Substitutions in a nanobody directed at ribosomal protein L35Ae

The target was 50S ribosomal protein L35Ae from Candidatus Lokiarchaeota, possibly one domain of it.

Target sequence: MSDIVIGLKGSIVNYRMSKKIIHPRFSILMFDGITTRTDAGKKLLGHTVHWTTSSGKVMKGKITRVHGNNGAVCAHFKDGGLPGQAFGTKVTIVK

Starting nanobody, numbered sequentially along the chain: QVQLVESGGGLVQPGRSLRLSCAASGYSGIIPMMAWYRQAPGKQRELVASINIYGNTYYADSVKGRFTISRDNGKNTVYLQMNSLKPEDTAVYYCNVFGSNYWGQGTQVTVSS

Predicted complex (target, then binder):
Amino acid sequence: MSDIVIGLKGSIVNYRMSKKIIHPRFSILMFDGITTRTDAGKKLLGHTVHWTTSSGKVMKGKITRVHGNNGAVCAHFKDGGLPGQAFGTKVTIVK
Amino acid sequence: QVQLVESGGGLVQPGRSLRLSCAASGYSGIIPMMAWYRQAPGKQRELVASINIYGNTYYADSVKGRFTISRDNGKNTVYLQMNSLKPEDTAVYYCNVFGSNYWGQGTQVTVSS
Repeated sequence: MSDIVIGLKGSIVNYRMSKKIIHPRFSILMFDGITTRTDAGKKLLGHTVHWTTSSGKVMKGKITRVHGNNGAVCAHFKDGGLPGQAFGTKVTIVK
Repeated sequence: QVQLVESGGGLVQPGRSLRLSCAASGYSGIIPMMAWYRQAPGKQRELVASINIYGNTYYADSVKGRFTISRDNGKNTVYLQMNSLKPEDTAVYYCNVFGSNYWGQGTQVTVSS
């Protein structure tokens, strides 16, 4: 891994969709400074992200795939999908 | 093939509003997610807002509370209502089928005294 991304912030953009079906345990994320498919794949895949609720509860996700050509990625939150209120809020890469 | 045409840009004073529109053609069915990006001179293109077919929205922090994205699914048309405009909102605004290489030509928004 040639670049260190621990601590990098990203925004929660939306749920992953398959045609018209929402997959609520999968969220689309956009990370600061990552704007291409190549950089997203090289720097972000496999990393763990945290989303923290207003009460301090942490939801954990893993970046499992690149989404599209513009740097977006898809993260799987296996213990429960992020609520709609999470859209526009931040996640952080922790490992 | 898929074509996106933006309109509604212009020169306005700080504190004023503009409404951008983007009409998509050549897409079979309803576009799942549409987005507005903007690019100021010398800066990277940034995601401003997006909306899916069910109305779930995203806004960049810099525009939350001032901009509202909406869509007409029957026409594959997306709108950006931009209120309380600031000089830092000056940019070319682009419509995009989110995740794709389908981009409009852009519409210039200039916020200046």

All structures and binding effects described here were predicted by computation, and none was measured.

1. The first candidate carried Ile30Asn in CDR1 of the nanobody, where the isoleucine grazed target Lys20. Predicted binding was reduced, and the starting design remained the parent sequence. The variant could not be placed on the target with confidence, and so faint an original contact did little to explain why.

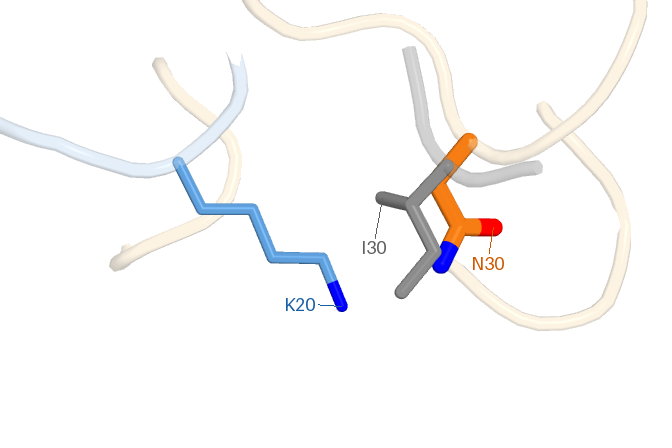
Ile30Asn near target Lys20, with the old side chain in gray, the new one in orange and target residues in blue. These views use one predicted model apiece and draw its polar contacts as dashes; the discussion ignores those that don't recur across predictions.

2. Asn56Gln lengthened a CDR2 residue that lay against target Phe87 and hydrogen-bonded through its backbone to target Asn14. The candidate scored below the parent sequence and was dropped. No reliable complex emerged, but the longer side chain may have pushed a polar amide into largely nonpolar surroundings.

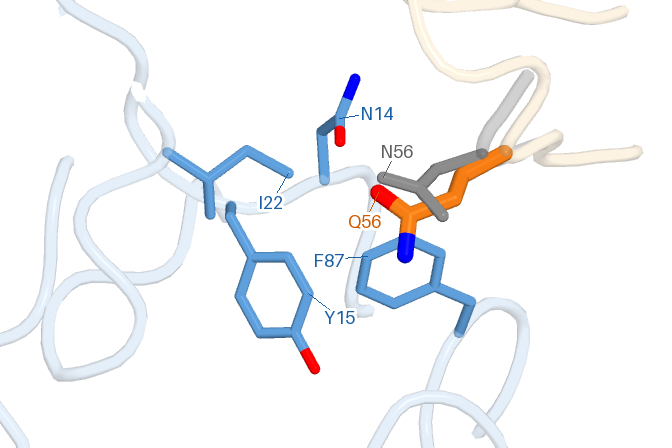
Asn56Gln with target Asn14, Tyr15, Ile22 and Phe87.

3. Ile30Pro and Ile53Asp were introduced together. Ile30 brushed target Lys20, while Ile53 in CDR2 rested on Met17 and Lys20 of the same target loop. This candidate was predicted to bind more weakly, with no settled position on the target, and was discarded. Proline could have constrained CDR1, or aspartate could have spoiled a hydrophobic contact.

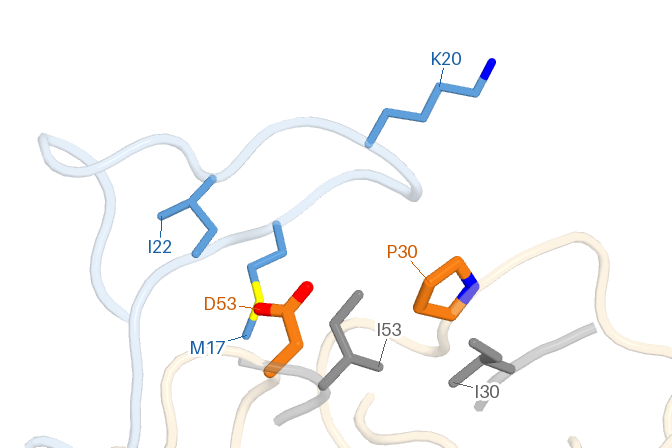
Ile30Pro and Ile53Asp with target Met17, Lys20 and Ile22.

4. Ser100Thr added a methyl group to a CDR3 residue whose backbone hydrogen-bonded to target Asn70. The result was a poorer predicted binder of uncertain orientation, and serine was retained. Since the original bond did not involve the side chain, branching next to the backbone may have disturbed the shape of the loop.

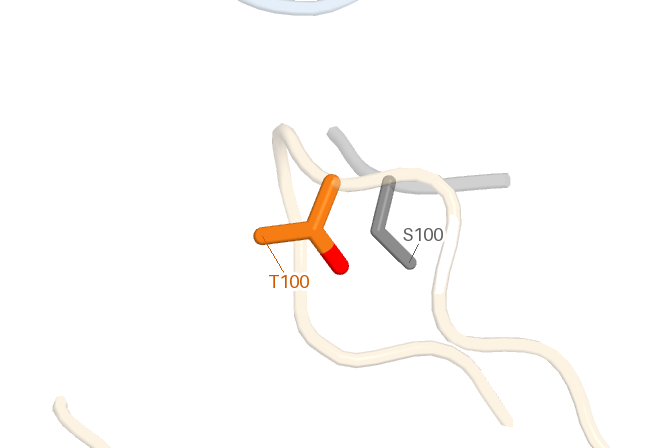
Ser100Thr, with no target residue close enough to be drawn.

5. In CDR3, Asn101Tyr put an aromatic ring in place of a small amide that touched target Asn69. The candidate was expected to be a weaker binder and was set aside. Its complex could not be modelled reliably; perhaps the broad, rigid ring fitted poorly beside this polar target loop.

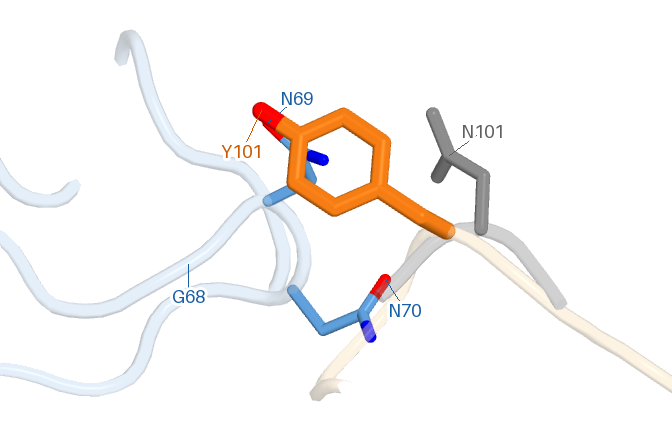
Asn101Tyr laid onto the parent's pose, with target Gly68, Asn69 and Asn70.

6. Tyr54Glu replaced a CDR2 ring that lay across target Met17, Lys20 and Ile22 and hydrogen-bonded to the backbone of Lys20. Predicted binding was reduced, so tyrosine stayed. No dependable binding arrangement was found. Although a carboxylate might seem a natural partner for the target's lysine, it probably could not make up for the ring's nonpolar surface.

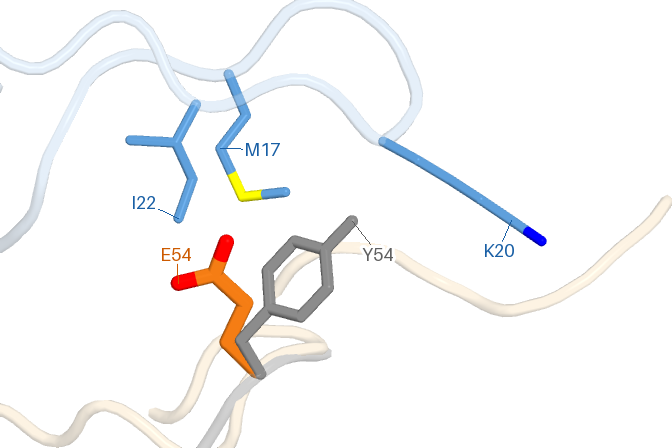
Tyr54Glu laid onto the parent's pose, with target Met17, Lys20 and Ile22.

7. Met33Ile altered a CDR1 residue that sat against Asn14, on a strand of the target. The candidate scored above the parent sequence and replaced it. Isoleucine touched the same asparagine, so no new partner accounted for the gain. A shorter, branched side chain may have filled the space while giving up less flexibility on binding.

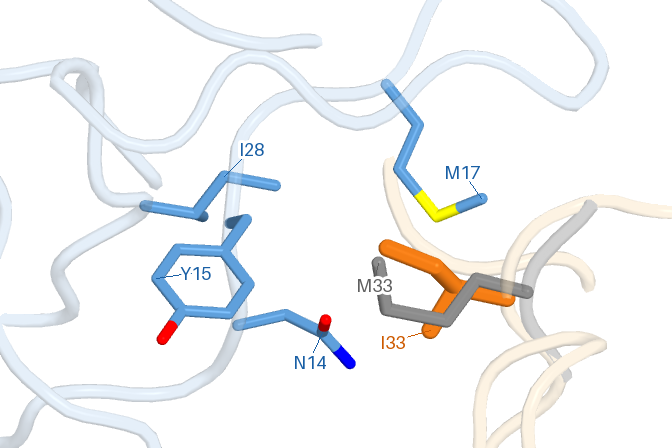
Met33Ile with target Asn14, Tyr15, Met17 and Ile28.

8. The next candidate combined Ile33Leu, Ser50Glu and Asn96Tyr. Ile33 lay against target Asn14, while Ser50 in CDR2 and Asn96 in CDR3 only skimmed target Val13 and Asn70, respectively. It was predicted to bind much more weakly, and none of the substitutions was kept. With no trustworthy complex, the cause remained open, though burying a glutamate beside the target's valine was one plausible cost.

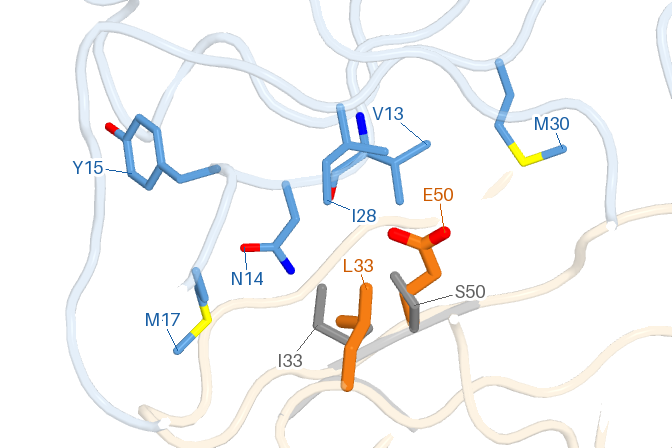
Ile33Leu and Ser50Glu laid onto the parent's pose, with target Val13, Asn14, Met17 and neighbors.

9. Tyr54Phe was paired with Gly99Leu. Tyr54 covered target Met17, Lys20 and Ile22 and bonded to the Lys20 backbone, while Gly99 in CDR3 made a backbone-to-backbone hydrogen bond with target Asn69. Predicted binding was greatly reduced, and the pair was rejected. The variant found no convincing placement. Removing the tyrosine hydroxyl, crowding the glycine's position, or both could have been responsible.

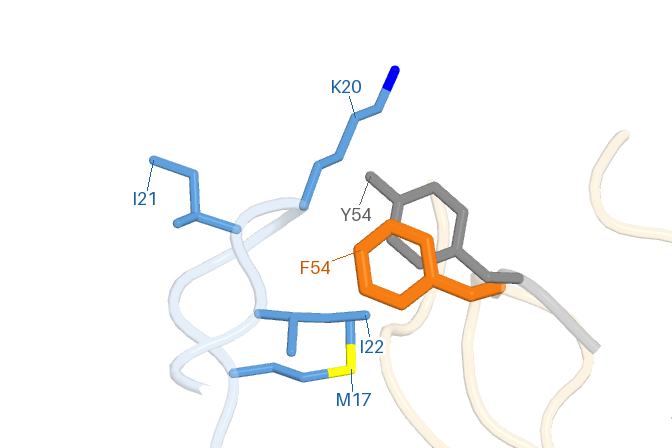
Tyr54Phe laid onto the parent's pose, with target Met17, Lys20, Ile21 and Ile22.

10. Tyr59Ile and Phe98Leu exchanged aromatic residues for aliphatic ones. Tyr59 in CDR2 scarcely reached target Gly88, whereas Phe98 in CDR3 nestled among target Val13, Ile28, Met30, His67 and Ala72. The candidate scored far below the parent sequence and went no further. Its binding geometry was unresolved. The extensive contacts of Phe98 made that substitution the likelier cause, although the pairing could not establish it.

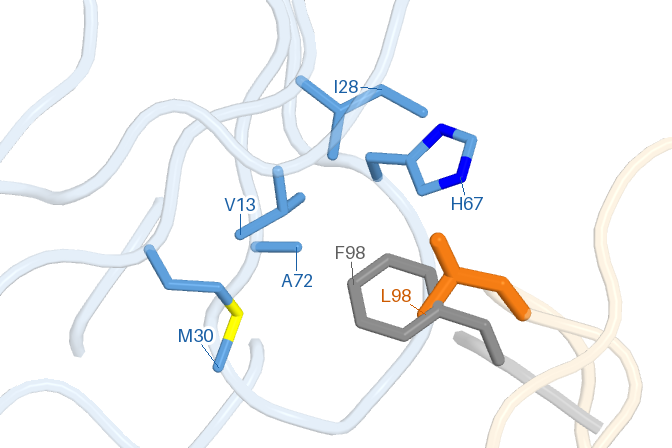
Phe98Leu with target Val13, Ile28, Met30, His67 and Ala72.

11. Ile53Leu moved the branch point of the side chain resting on target Met17 and Lys20. Predicted binding was essentially unchanged, and the parent sequence kept isoleucine. Leucine touched the same residues, and framework Leu47 gained a contact with target Met30. Position 53 apparently tolerated a change of shape when size and hydrophobicity were preserved.

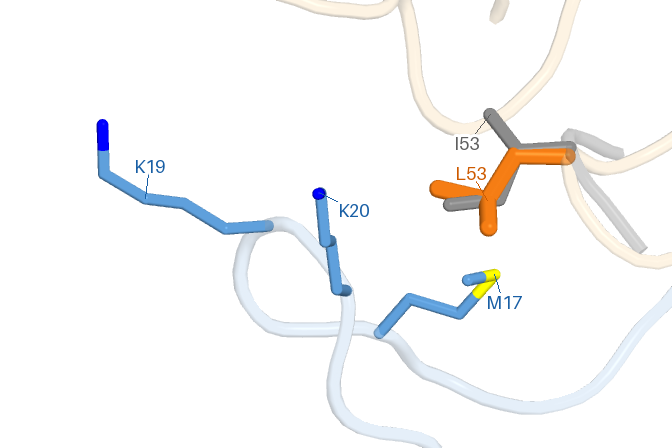
Ile53Leu with target Met17, Lys19 and Lys20.

12. Phe98Ala, made alone, removed the ring seated among target Val13, Ile28, Met30, His67 and Ala72. This was a much poorer predicted binder, lacking a well-defined complex, and it was discarded. A methyl group would have left the mostly hydrophobic patch uncovered. Taken with candidate 10, the result suggested that Phe98 anchored CDR3 to the target.

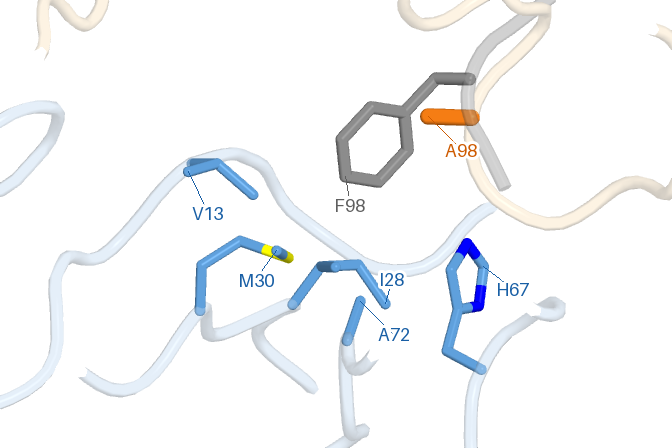
Phe98Ala with target Val13, Ile28, Met30, His67 and Ala72.

13. Asn56Met returned to the CDR2 residue lying against target Phe87. The candidate was predicted to bind more tightly and became the parent sequence. Methionine kept that contact and also reached target Tyr15 and Ile22. Because the similarly long glutamine of candidate 2 had lowered predicted binding, the benefit probably came from bringing a nonpolar side chain to these hydrophobic residues, and not from length alone.

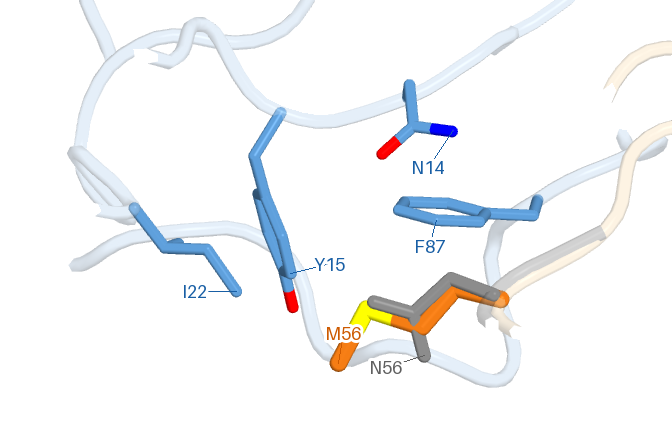
Asn56Met with target Asn14, Tyr15, Ile22 and Phe87.

14. Ser100Val placed a hydrophobic side chain on the residue whose backbone bonded to target Asn70. A far weaker binder was expected, and serine again stayed. The position of the variant on the target was uncertain. Valine branches next to the backbone, as did the threonine of candidate 4, so both may have disfavored the conformation that CDR3 needed.

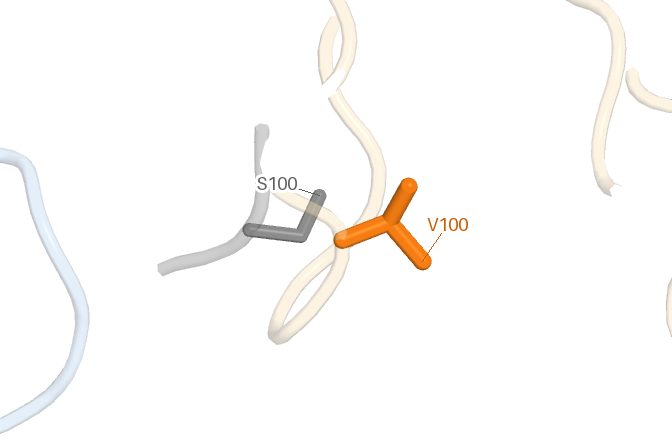
Ser100Val laid onto the parent's pose, with no target residue close enough to be drawn.

15. Ser50Thr and Ile53Tyr were combined in CDR2. Ser50 made only glancing contact with target Val13 and Asn14, and Ile53 rested on target Met17 and Lys20. Predicted binding was improved, and both substitutions were carried forward. Thr50 hydrogen-bonded to Asn14 and to the backbone of Val13, while Tyr53 lay against Lys20 but no longer against Met17. Elsewhere, nanobody Ile30 settled onto target Lys20, and Met56 lost touch with target Ile22. The new hydrogen bonds and a ring along the lysine's hydrocarbon chain were both plausible contributors, and their effects could not be separated.

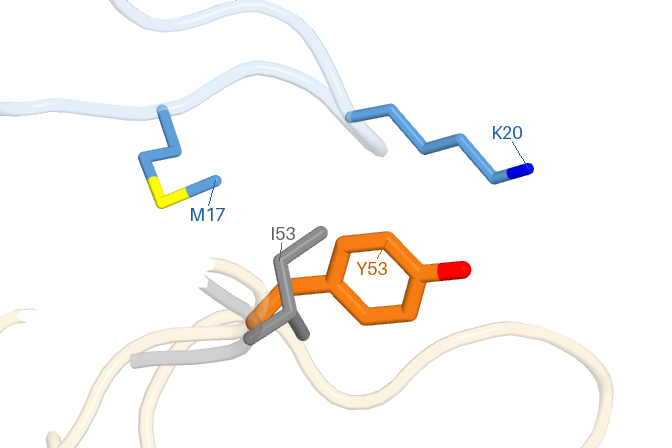
Ile53Tyr with target Met17 and Lys20.

16. Ile33Met and Thr50Ser restored two starting residues, and Ser100Trp accompanied them. Ile33 touched target Asn14, Thr50 bonded to Asn14 and the Val13 backbone, and the Ser100 backbone bonded to target Asn70. The candidate scored far below the parent sequence, gave no credible complex and was dropped. Undoing earlier substitutions may have contributed, as may a bulky indole where smaller replacements had already lowered predicted binding.

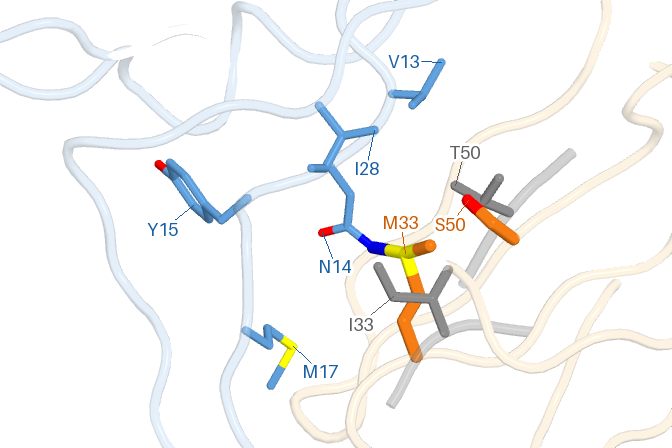
Ile33Met and Thr50Ser with target Val13, Asn14, Tyr15, Met17 and Ile28.

17. Met34Trp, Thr57Ala and Asn101Arg changed a residue in each CDR. Met34 had no persistent contact with the target, Thr57 grazed target Phe87, and Asn101 touched target Asn69. The combination was a better predicted binder and became the parent sequence. Arg101 kept the contact with Asn69 and added a hydrogen bond to it, while nanobody Ile33 now reached target Met17. Trp34 made no steady target contact either, and Ala57 still only grazed Phe87. A flexible hydrogen-bond donor may have suited Asn69 better than the tyrosine of candidate 5, but the other substitutions could also have helped by reshaping the nanobody's loops.

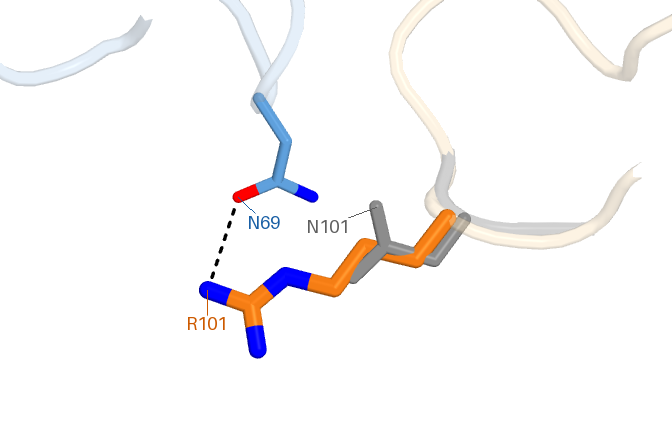
Asn101Arg with target Asn69.

18. Tyr53Lys put a positively charged chain in place of the ring lying against target Lys20. The candidate was predicted to bind far more weakly, and tyrosine was retained. Lys53 hydrogen-bonded to the backbone of target Lys19 but gave up the packing on Lys20. Nanobody Ile30 also lost target Lys20, Pro32 lost target Met17, and Thr50 lost its bond to target Asn14. Repulsion from the lysine-rich target loop, together with the missing ring, probably loosened this side of the interface.

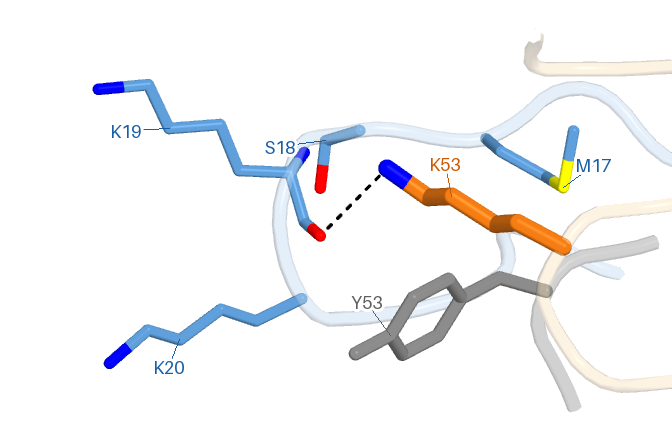
Tyr53Lys with target Met17, Ser18, Lys19 and Lys20.

19. Tyr54Lys made the same exchange at the neighboring ring, which spanned target Met17, Lys20 and Ile22 and bonded to the Lys20 backbone. Predicted binding was sharply reduced, and the parent sequence stood. Lys54 touched only Ile22. Nanobody Tyr53 picked up contact with target Met17 and hydrogen bonds to the backbones of target Lys20 and Ile21, but Ile30 lost target Lys20 and the Met56 backbone lost a bond to target Asn14. Since glutamate had also scored below tyrosine here, loss of the ring and its hydroxyl was a likelier common cause than the sign of the charge.

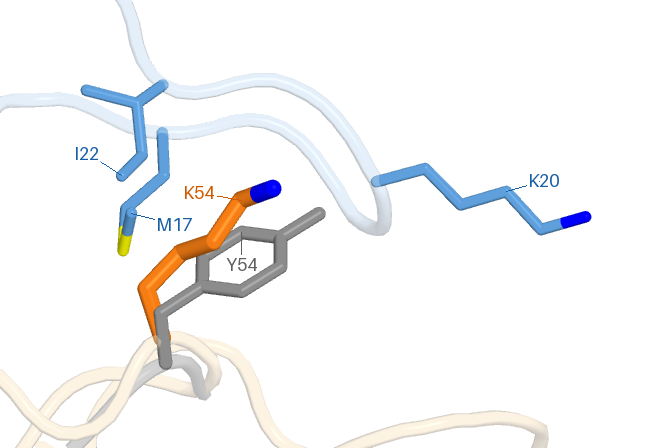
Tyr54Lys with target Met17, Lys20 and Ile22.

The best design overall was candidate 17, which carried Met33Ile, Met34Trp, Ser50Thr, Ile53Tyr, Asn56Met, Thr57Ala and Asn101Arg. It was predicted to bind far more tightly than the starting nanobody, and its interface was modelled with confidence.

Final sequence: QVQLVESGGGLVQPGRSLRLSCAASGYSGIIPIWAWYRQAPGKQRELVATINYYGMAYYADSVKGRFTISRDNGKNTVYLQMNSLKPEDTAVYYCNVFGSRYWGQGTQVTVSS

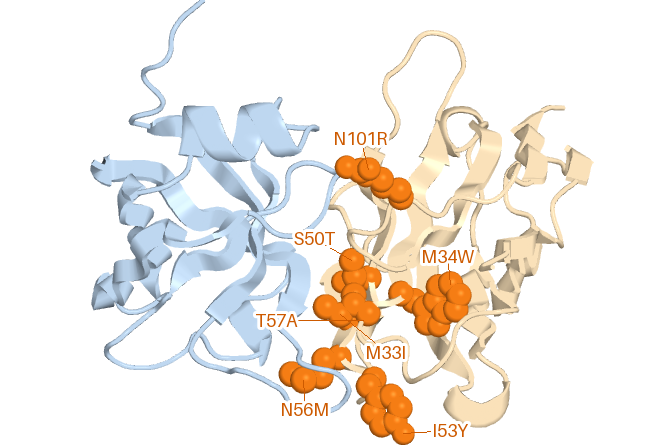
The whole final complex, with the target in pale blue, the nanobody in pale orange and the side chains that differ from the start as orange spheres.

The predictions favored hydrophobic cover at several sites on this target. Nanobody Phe98 filled the patch formed by target Val13, Ile28, His67 and Ala72, and Tyr54 spanned target Met17, Lys20 and Ile22 while bonding to the Lys20 backbone. Position 53 suited a sizeable uncharged side chain against target Lys20, and position 56 a flexible nonpolar one against target Tyr15 and Phe87. Isoleucine was preferred to methionine at position 33, beside target Asn14 and Met17. Nanobody Leu47 and Tyr58, never varied, added packing on target Val13.

The favored polar contacts centered on the target's asparagines. Nanobody Thr50, Asn52 and the Met56 backbone bonded to target Asn14, while Gly99, Ser100 and Arg101 engaged target Asn69 and Asn70, largely through the CDR3 backbone. Thr50 and Arg101, however, were introduced only alongside other substitutions. The predictions argued against shrinking Phe98, placing charges at positions 53 or 54, putting a polar amide at position 30 or a longer one at 56, putting tyrosine at 101, and replacing Ser100 with a branched or bulky residue.